# Mutating a nanobody against a bacterial ABM domain-containing protein

The target, a bacterial ABM domain-containing protein: MAYTYVWEYLVAPDKVGLFQRGYGPSGEWAELFRRAPGYLRTELHRDLSNPLRFLTVDYWQSRGDWEAFRARFSSEFEELDARGEKLTTRETEIGRFELAE

The starting nanobody, numbered sequentially along its chain: DVQLVESGGGLVHPGGSLRLSCAASGRTDIVHSMGWFRQAPGKDREFVAAIRLSRGTTYYADSVQGRFTISRDNDKNSVYLQMNSLKPEDTAVYYCAASLTKTPSAKQGEYDYWGRGTQVTVSS

The predicted pose of the binder on its target:
């Protein structure tokens, strides 16, 4: 089953450009994810009512592929997460989803 | 759901120490930060300390800075509050709280799950 998770970010006003570059489908996060089997894509969405609010949506072929990525690339993940934390004022997990058919 | 259970409260003399524990169970994988709040009789619930679980980044109320230490053990889904140099004004029910948000926060509305609390009494 395809696996998807969604995160919400409030971004510091002076960091929006850096955030969009790093969290978008061609950014550092997507580059890291592409190193793992089963990664499909990342989407970055901006709230139309709040230009500092974003959602990321990451797509994987399976939850198992995501879990394997996290086990194998934990150091790289934590390094990117630490850098990204400096760009945001709030980071919230919205949910985890499987494809409904 | 997430369930939180506090322990370690009790009676202690001024200048003493206590260590509170909070064990999380259930869907602990969705919990990204945890904190401690306290409420004295007749007063509003107030922030004490919070921790980002992924890296251990901490945040403290000014009134406890330097005396209290929050820590976590992710293998046990637990957080701890080491309380040193206790004062009578630290007397309260201490509540553990958990959030879907990674960023530690002093705002009680940012927390999605709460424990039932444990009593701490600091008395001569």
């Amino acid at each position: 089953m395809a696996y998807t998770y969604v995160w919400e970010y409030l971004v510091a006003p002076d960091k929006v450009g850096l955030f969009q570059r790093g969290y978008g489908p061609s950014g550092e996060w997507a580059e890291l994810f592409r190193r793992a089997p089963g990664y499909l894509r990342t989407e970055l969405h901006r709230d139309l009512s709040n230009p500092l609010r974003f959602l990321t949506v990451d797509y994987w072929q399976s939850r198992g592929d995501w879990e394997a990525f996290r086990a194998r690339f934990s150091s790289e993940f934590e390094e990117l997460d630490a850098r990204g934390e400096k760009l945001t004022t709030r980071e919230t997990e919205i949910g985890r989803f499987e494809l409904a058919e | 759901d997430v369930q939180l259970v506090e322990s370690g409260g009790g009676l202690v003399h001024p200048g003493g120490s206590l260590r509170l524990s909070c064990a999380a169970s259930g869907r602990t994988d969705i919990v990204h930060s945890m904190g401690w709040f306290r409420q004295a009789p007749g007063k509003d619930r107030e922030f004490v300390a919070a921790i980002r679980l992924s890296r251990g980044t901490t945040y403290y109320a000014d009134s406890v800075q330097g005396r209290f230490t929050i820590s976590r053990d992710n293998d046990k889904n637990s957080v701890y509050l080491q309380m040193n140099s206790l004062k009578p004004e630290d007397t309260a029910v201490y509540y553990c709280a958990a959030s879907l948000t990674k960023t530690p926060s002093a705002k009680q509305g940012e927390y999605d799950y709460w424990g039932r609390g444990t009593q701490v009494t600091v008395s001569s």

All structures and binding effects here are computed rather than measured, so they may be mistaken.

## Step 1: K102L

Problem: Would K102L bind more weakly or strongly than the parent sequence, our best design so far?

Solution: Far more weakly, the prediction says. In CDR3, Lys102 rests against the target's Trp7 and Glu91 and forms a salt bridge with its Asp81. The variant has no reliable pose, but leucine's lack of charge probably suits this acidic patch poorly.

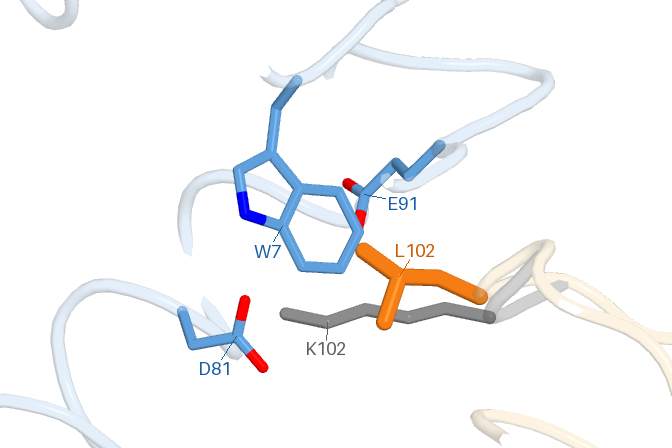
K102L overlaid on the parent's pose, with the old side chain gray, the new one orange and target Trp7, Asp81 and Glu91 blue. Throughout, dashed lines are the polar contacts of just the one model drawn; the description keeps to bonds found in a majority of the models.

## Step 2: T101I+E110D

Problem: Suppose we might order T101I+E110D. Does it bind better or worse?

Solution: Worse; predicted binding drops. Isoleucine replaces Thr101's hydrogen bond to target Thr92 with packing, while the shorter Asp110 still pairs with target Arg90. The binder's Arg55 also loses its bridge to target Asp81. Neither mutation can be blamed alone.

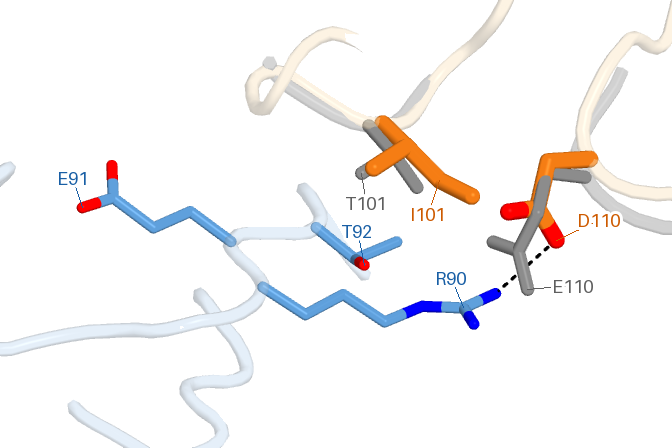
T101I+E110D beside target Arg90, Glu91 and Thr92.

## Step 3: R55L+T101Y

Problem: Briefly, how does R55L+T101Y change binding?

Solution: It sharply erodes predicted binding. In CDR2, Arg55 bridges to target Asp81 and Glu85. An oily leucine beside those acids or a bulky tyrosine at 101 could be responsible, but the variant cannot be placed with confidence.

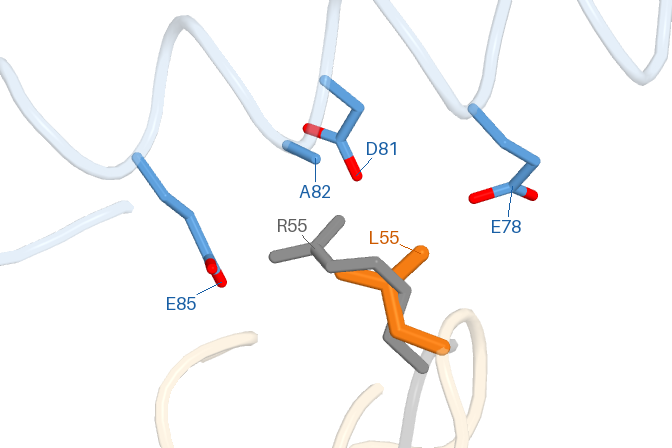
R55L near target Asp81, Ala82 and Glu85.

## Step 4: E110V

Problem: Would the nanobody bind better or worse after E110V?

Solution: Neither; predicted binding is similar. Valine gives up Glu110's salt bridge and only grazes target Arg90, suggesting that this charge pair contributes little. The parent sequence stays.

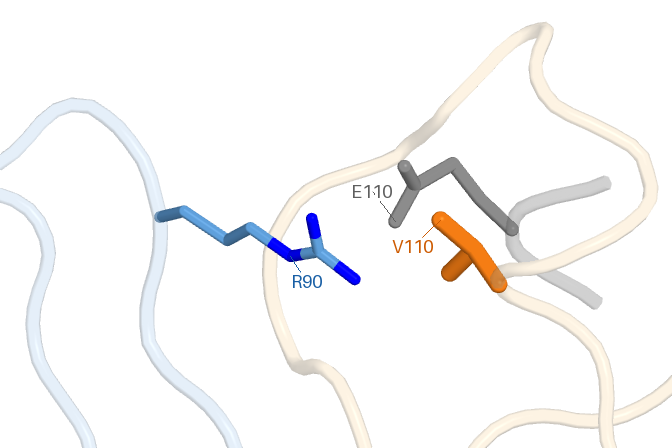
E110V beside target Arg90.

## Step 5: I30V

Problem: What's the binding verdict on I30V?

Solution: Indifferent: no real change is predicted. Both versions of this CDR1 residue merely brush target Glu93 and Arg96, so trimming a carbon probably costs little. Ile30 stays.

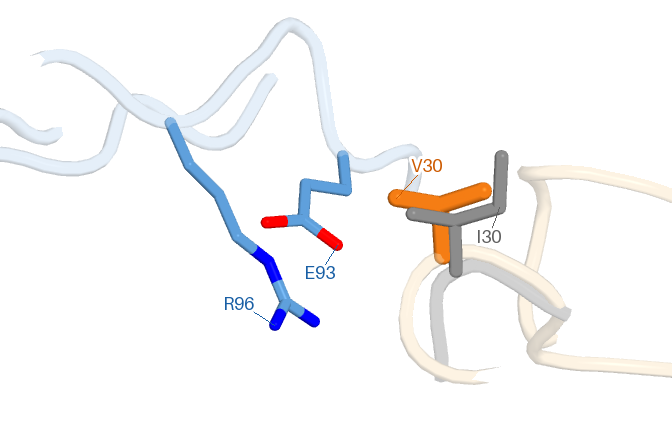
I30V near target Glu93 and Arg96.

## Step 6: L100S+E110H

Problem: Would L100S+E110H bind more weakly or strongly than the parent sequence?

Solution: Probably neither; they are modelled as roughly equal, and the parent sequence stays. Binder position 100 hydrogen-bonds to target Glu93 backbone to backbone, which serine does too. His110 drops the bridge to target Arg90, which again looks dispensable.

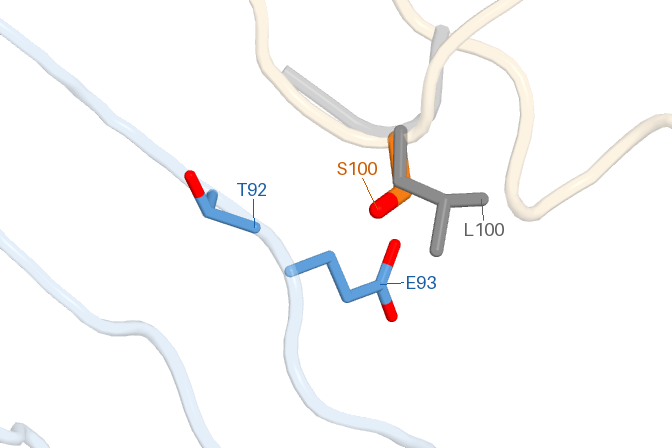
L100S beside target Thr92 and Glu93.

## Step 7: D29Y+S54D

Problem: If we ordered D29Y+S54D, should we expect better or worse binding?

Solution: Worse; computed binding falls. Tyrosine cannot reproduce the salt bridges from CDR1's Asp29 to target Arg63 and Arg96, and Asp54 puts negative charge near target Glu78 and Asp81. Either could hurt, though no dependable pose shows which.

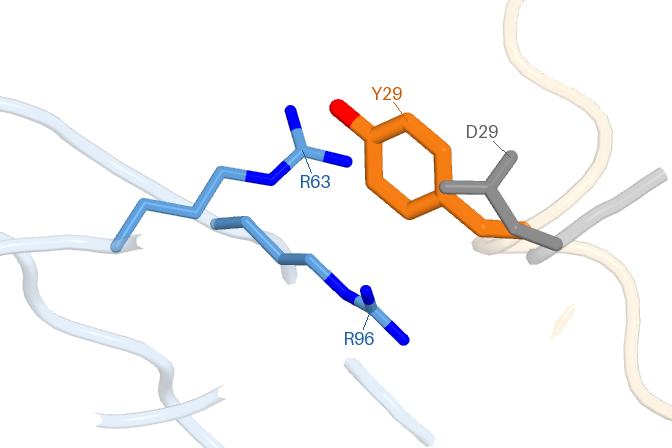
D29Y with target Arg63 and Arg96.

## Step 8: T101F+K102R

Problem: What does T101F+K102R do to binding?

Solution: It is predicted to erode it severely. Phenylalanine removes Thr101's hydroxyl, which bonds to target Thr92, and adds bulk, while arginine keeps the charge at 102. With the pose uncertain, contacts cannot separate their effects.

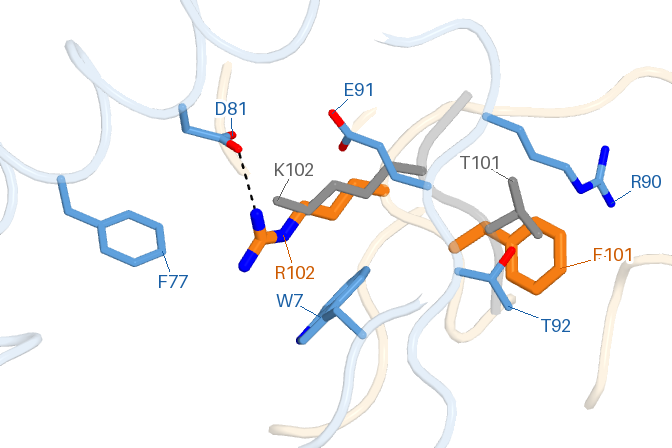
T101F+K102R among target Trp7, Asp81, Glu91 and Thr92.

## Step 9: S54N+R55S

Problem: Is binding better or worse after S54N+R55S?

Solution: Better, by prediction, and this becomes the parent sequence. Asn54 packs against target Asp81, which serine hardly reached. Ser55 gives up arginine's salt bridges but still touches target Ala82 and hydrogen-bonds to target Glu85, where the binder's Thr57 now packs too. Compact polar residues may fit this helix more comfortably, though the credit belongs to the pair.

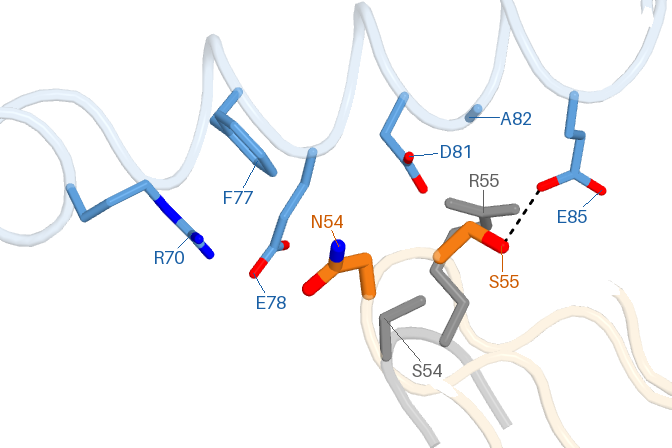
S54N+R55S facing target Asp81, Ala82 and Glu85.

## Step 10: K102R

Problem: What's the verdict on K102R alone?

Solution: Favorable: stronger predicted binding, so it joins the parent sequence. Arg102 keeps lysine's bridge to target Asp81, and adds another to target Glu91 plus a hydrogen bond to target Tyr9. Its broad guanidinium group can serve several partners at once. This casts suspicion on T101F in step 8, although CDR2 differed there.

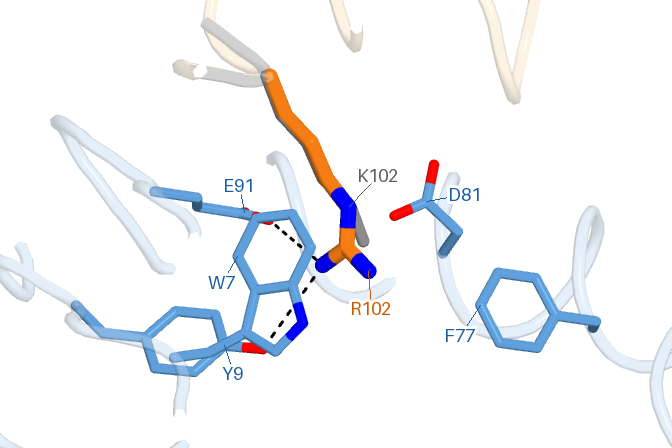
K102R among target Trp7, Tyr9, Asp81 and Glu91.

## Step 11: H32W+T101S

Problem: Would H32W+T101S be weaker or stronger than the parent sequence?

Solution: Weaker, according to the prediction. In CDR1, Trp32 keeps histidine's contacts with target Trp7 and Glu93, while Ser101 bonds to the backbone of target Glu91 instead of to Thr92. Hydrogen bonds from binder Leu100 to target Glu93 and binder Ser55 to target Glu85 disappear, which may explain the decline.

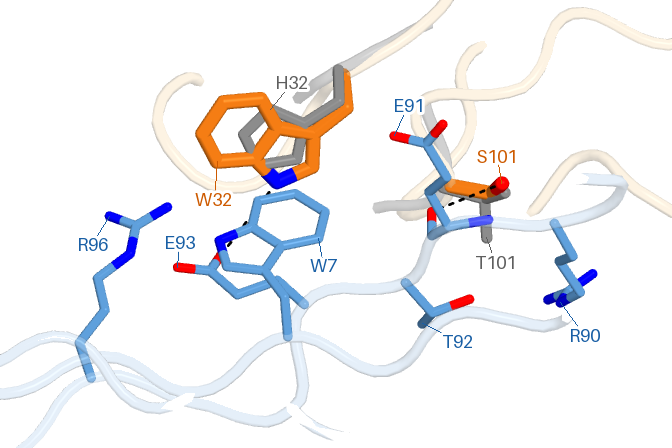
H32W+T101S near target Trp7, Glu91, Thr92 and Glu93.

## Step 12: H32W

Problem: Before ordering H32W alone, should we expect better or worse binding?

Solution: Worse; modelled binding drops. The same hydrogen bonds vanish, as does Thr101's bond to target Thr92, even with threonine retained. In this sequence, the larger ring seems to nudge CDR3 away from the target's strand.

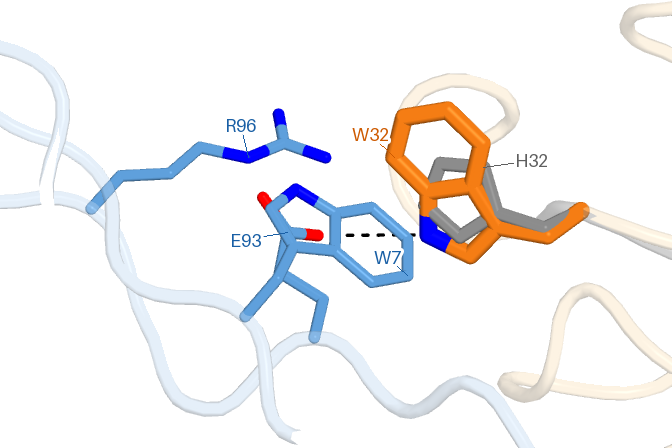
H32W beside target Trp7, Glu93 and Arg96.

## Step 13: R52K+R102H

Problem: How does R52K+R102H change binding?

Solution: It greatly erodes predicted binding. CDR2's Arg52 bridges to target Asp81, Glu85 and Glu91, an acidic cluster that the binder's Arg102 also engages. Lysine offers fewer hydrogen-bond donors and histidine is mostly neutral, so that network plausibly weakens. No trustworthy pose confirms this.

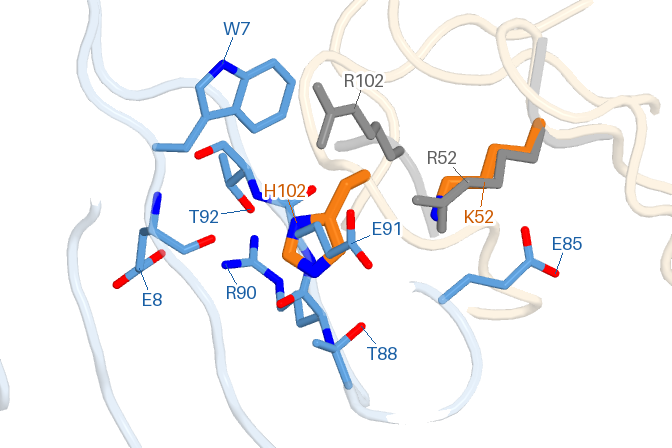
R52K+R102H overlaid on the parent's pose, near target Trp7, Glu85 and Glu91.

## Step 14: I30F+R102M

Problem: Would the nanobody bind better or worse after I30F+R102M?

Solution: Much worse, as modelled. Met102 preserves packing against target Trp7 and Glu91 but cannot form salt bridges. Phe30 gains contact with target Arg96, while the binder's Leu100 and Thr101 lose their hydrogen bonds. Lost charge is a likely cause, echoing K102L, though Phe30 may contribute.

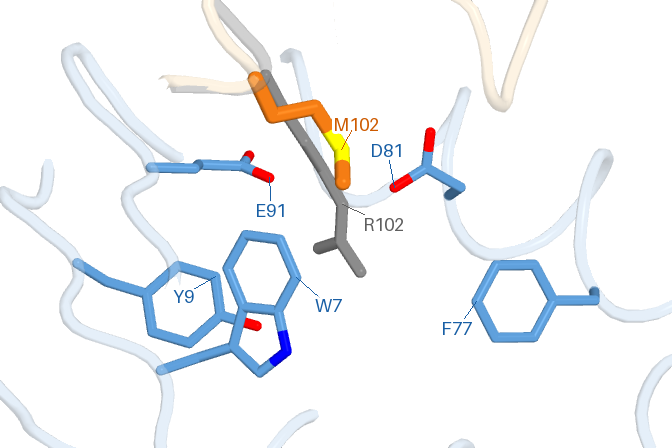
R102M among target Trp7, Tyr9, Asp81 and Glu91.

## Step 15: D29E+N54H

Problem: What's the binding verdict on D29E+N54H?

Solution: Unfavorable: far weaker predicted binding. Glu29 keeps the salt bridge to target Arg63 but loses the one to target Arg96, suggesting that length matters alongside charge. His54 still touches target Phe77 but loses asparagine's contacts with target Arg70 and Asp81. Either mutation could be costly.

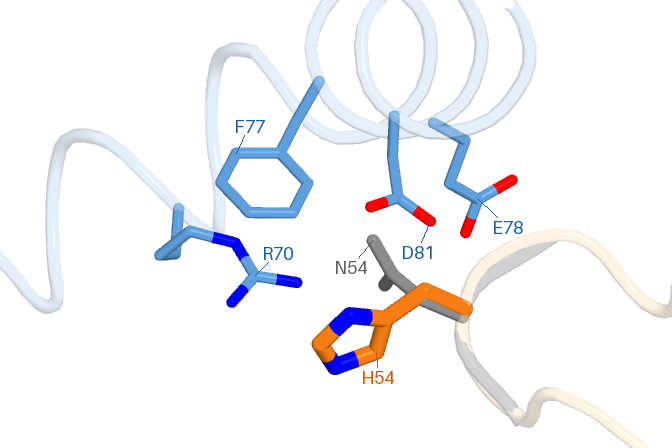
N54H near target Arg70, Phe77 and Asp81.

## Step 16: N54Y+S55R

Problem: Would N54Y+S55R bind more weakly or strongly than the parent sequence?

Solution: Far more weakly, by prediction. Asn54 and Ser55 hydrogen-bond to target Arg70 and Glu85 respectively. Two large replacements may crowd CDR2 against the helical surface, but the pose is too uncertain to tell.

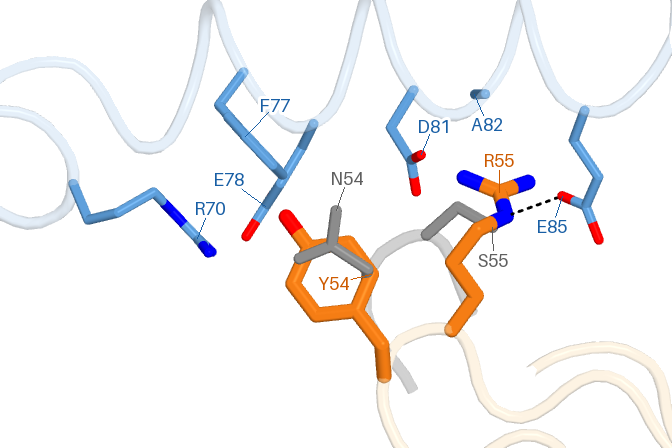
N54Y+S55R facing target Arg70, Phe77, Ala82 and Glu85.

## Step 17: H32Y+L100Q

Problem: Say we're considering an order of H32Y+L100Q. Does it bind better or worse?

Solution: Better; predicted binding improves, and both mutations enter the parent sequence. Tyr32 retains histidine's contacts with target Trp7 and Glu93, adds packing on the latter and hydrogen-bonds to target Arg96. Gln100 keeps the backbone bond to target Glu93. The new contacts are tyrosine's, but neither mutation is tested alone.

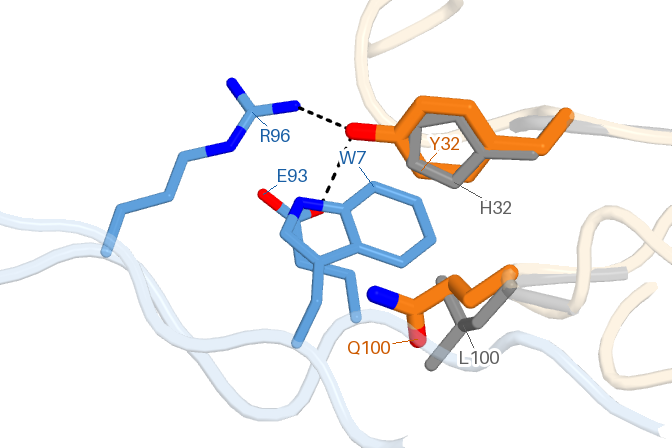
H32Y+L100Q beside target Trp7, Glu93 and Arg96.

## Step 18: Y32W+N54S

Problem: In short, how does Y32W+N54S change binding?

Solution: It leaves predicted binding about as is, so the parent sequence stays. Trp32 loses the hydrogen bond to target Arg96, and Thr101 its bond to target Thr92. Meanwhile the binder's Ser54 and Ser55 gain bonds to target Asp81, possibly compensating.

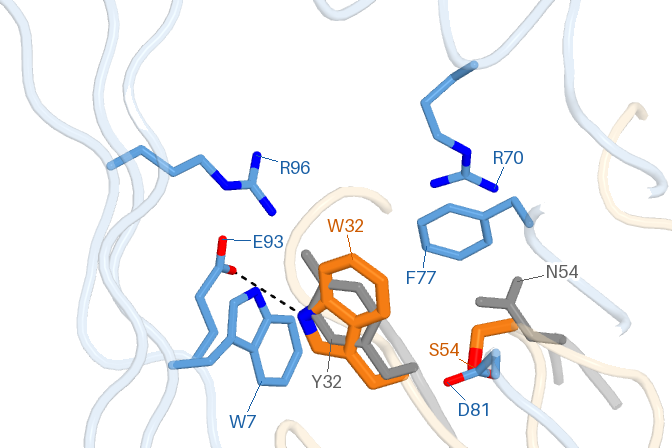
Y32W+N54S with target Trp7, Asp81, Glu93 and Arg96.

## The resulting design

The best design carries H32Y+S54N+R55S+L100Q+K102R and is predicted to bind far better than the start, with a confidently modelled interface.

Its sequence: DVQLVESGGGLVHPGGSLRLSCAASGRTDIVYSMGWFRQAPGKDREFVAAIRLNSGTTYYADSVQGRFTISRDNDKNSVYLQMNSLKPEDTAVYYCAASQTRTPSAKQGEYDYWGRGTQVTVSS

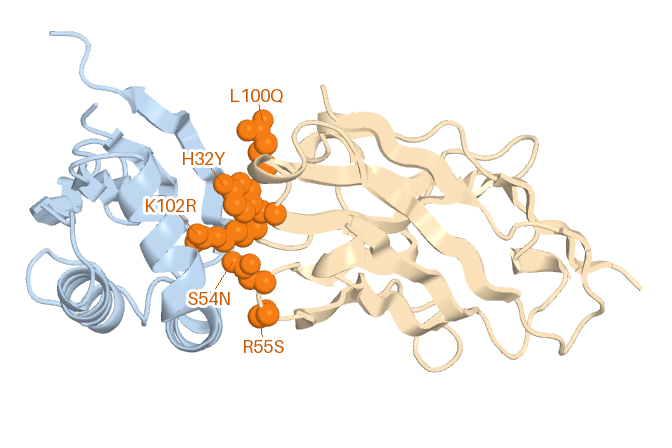
The whole final complex, with the target pale blue, the nanobody pale orange and the mutated side chains as orange spheres.

## What this target wants

The predictions favor arginines at binder positions 52 and 102, facing the target's acidic Asp81, Glu85 and Glu91. Every variant lacking a positive charge at 102 fares far worse. In CDR1, they favor aspartate at 29 for target Arg63 and Arg96, and tyrosine at 32, tested alongside Gln100, against target Trp7 and Glu93.

Small polar residues at binder positions 54 and 55 appear to suit the target's helix, while Thr101 and the backbone at 100 and 102 hold its strand. Side chains at 100 and 110 look more forgiving. Avoid bulky rings at 54 or 101 and replacements for Asp29 or Arg52, bearing in mind that these warnings come from paired mutations.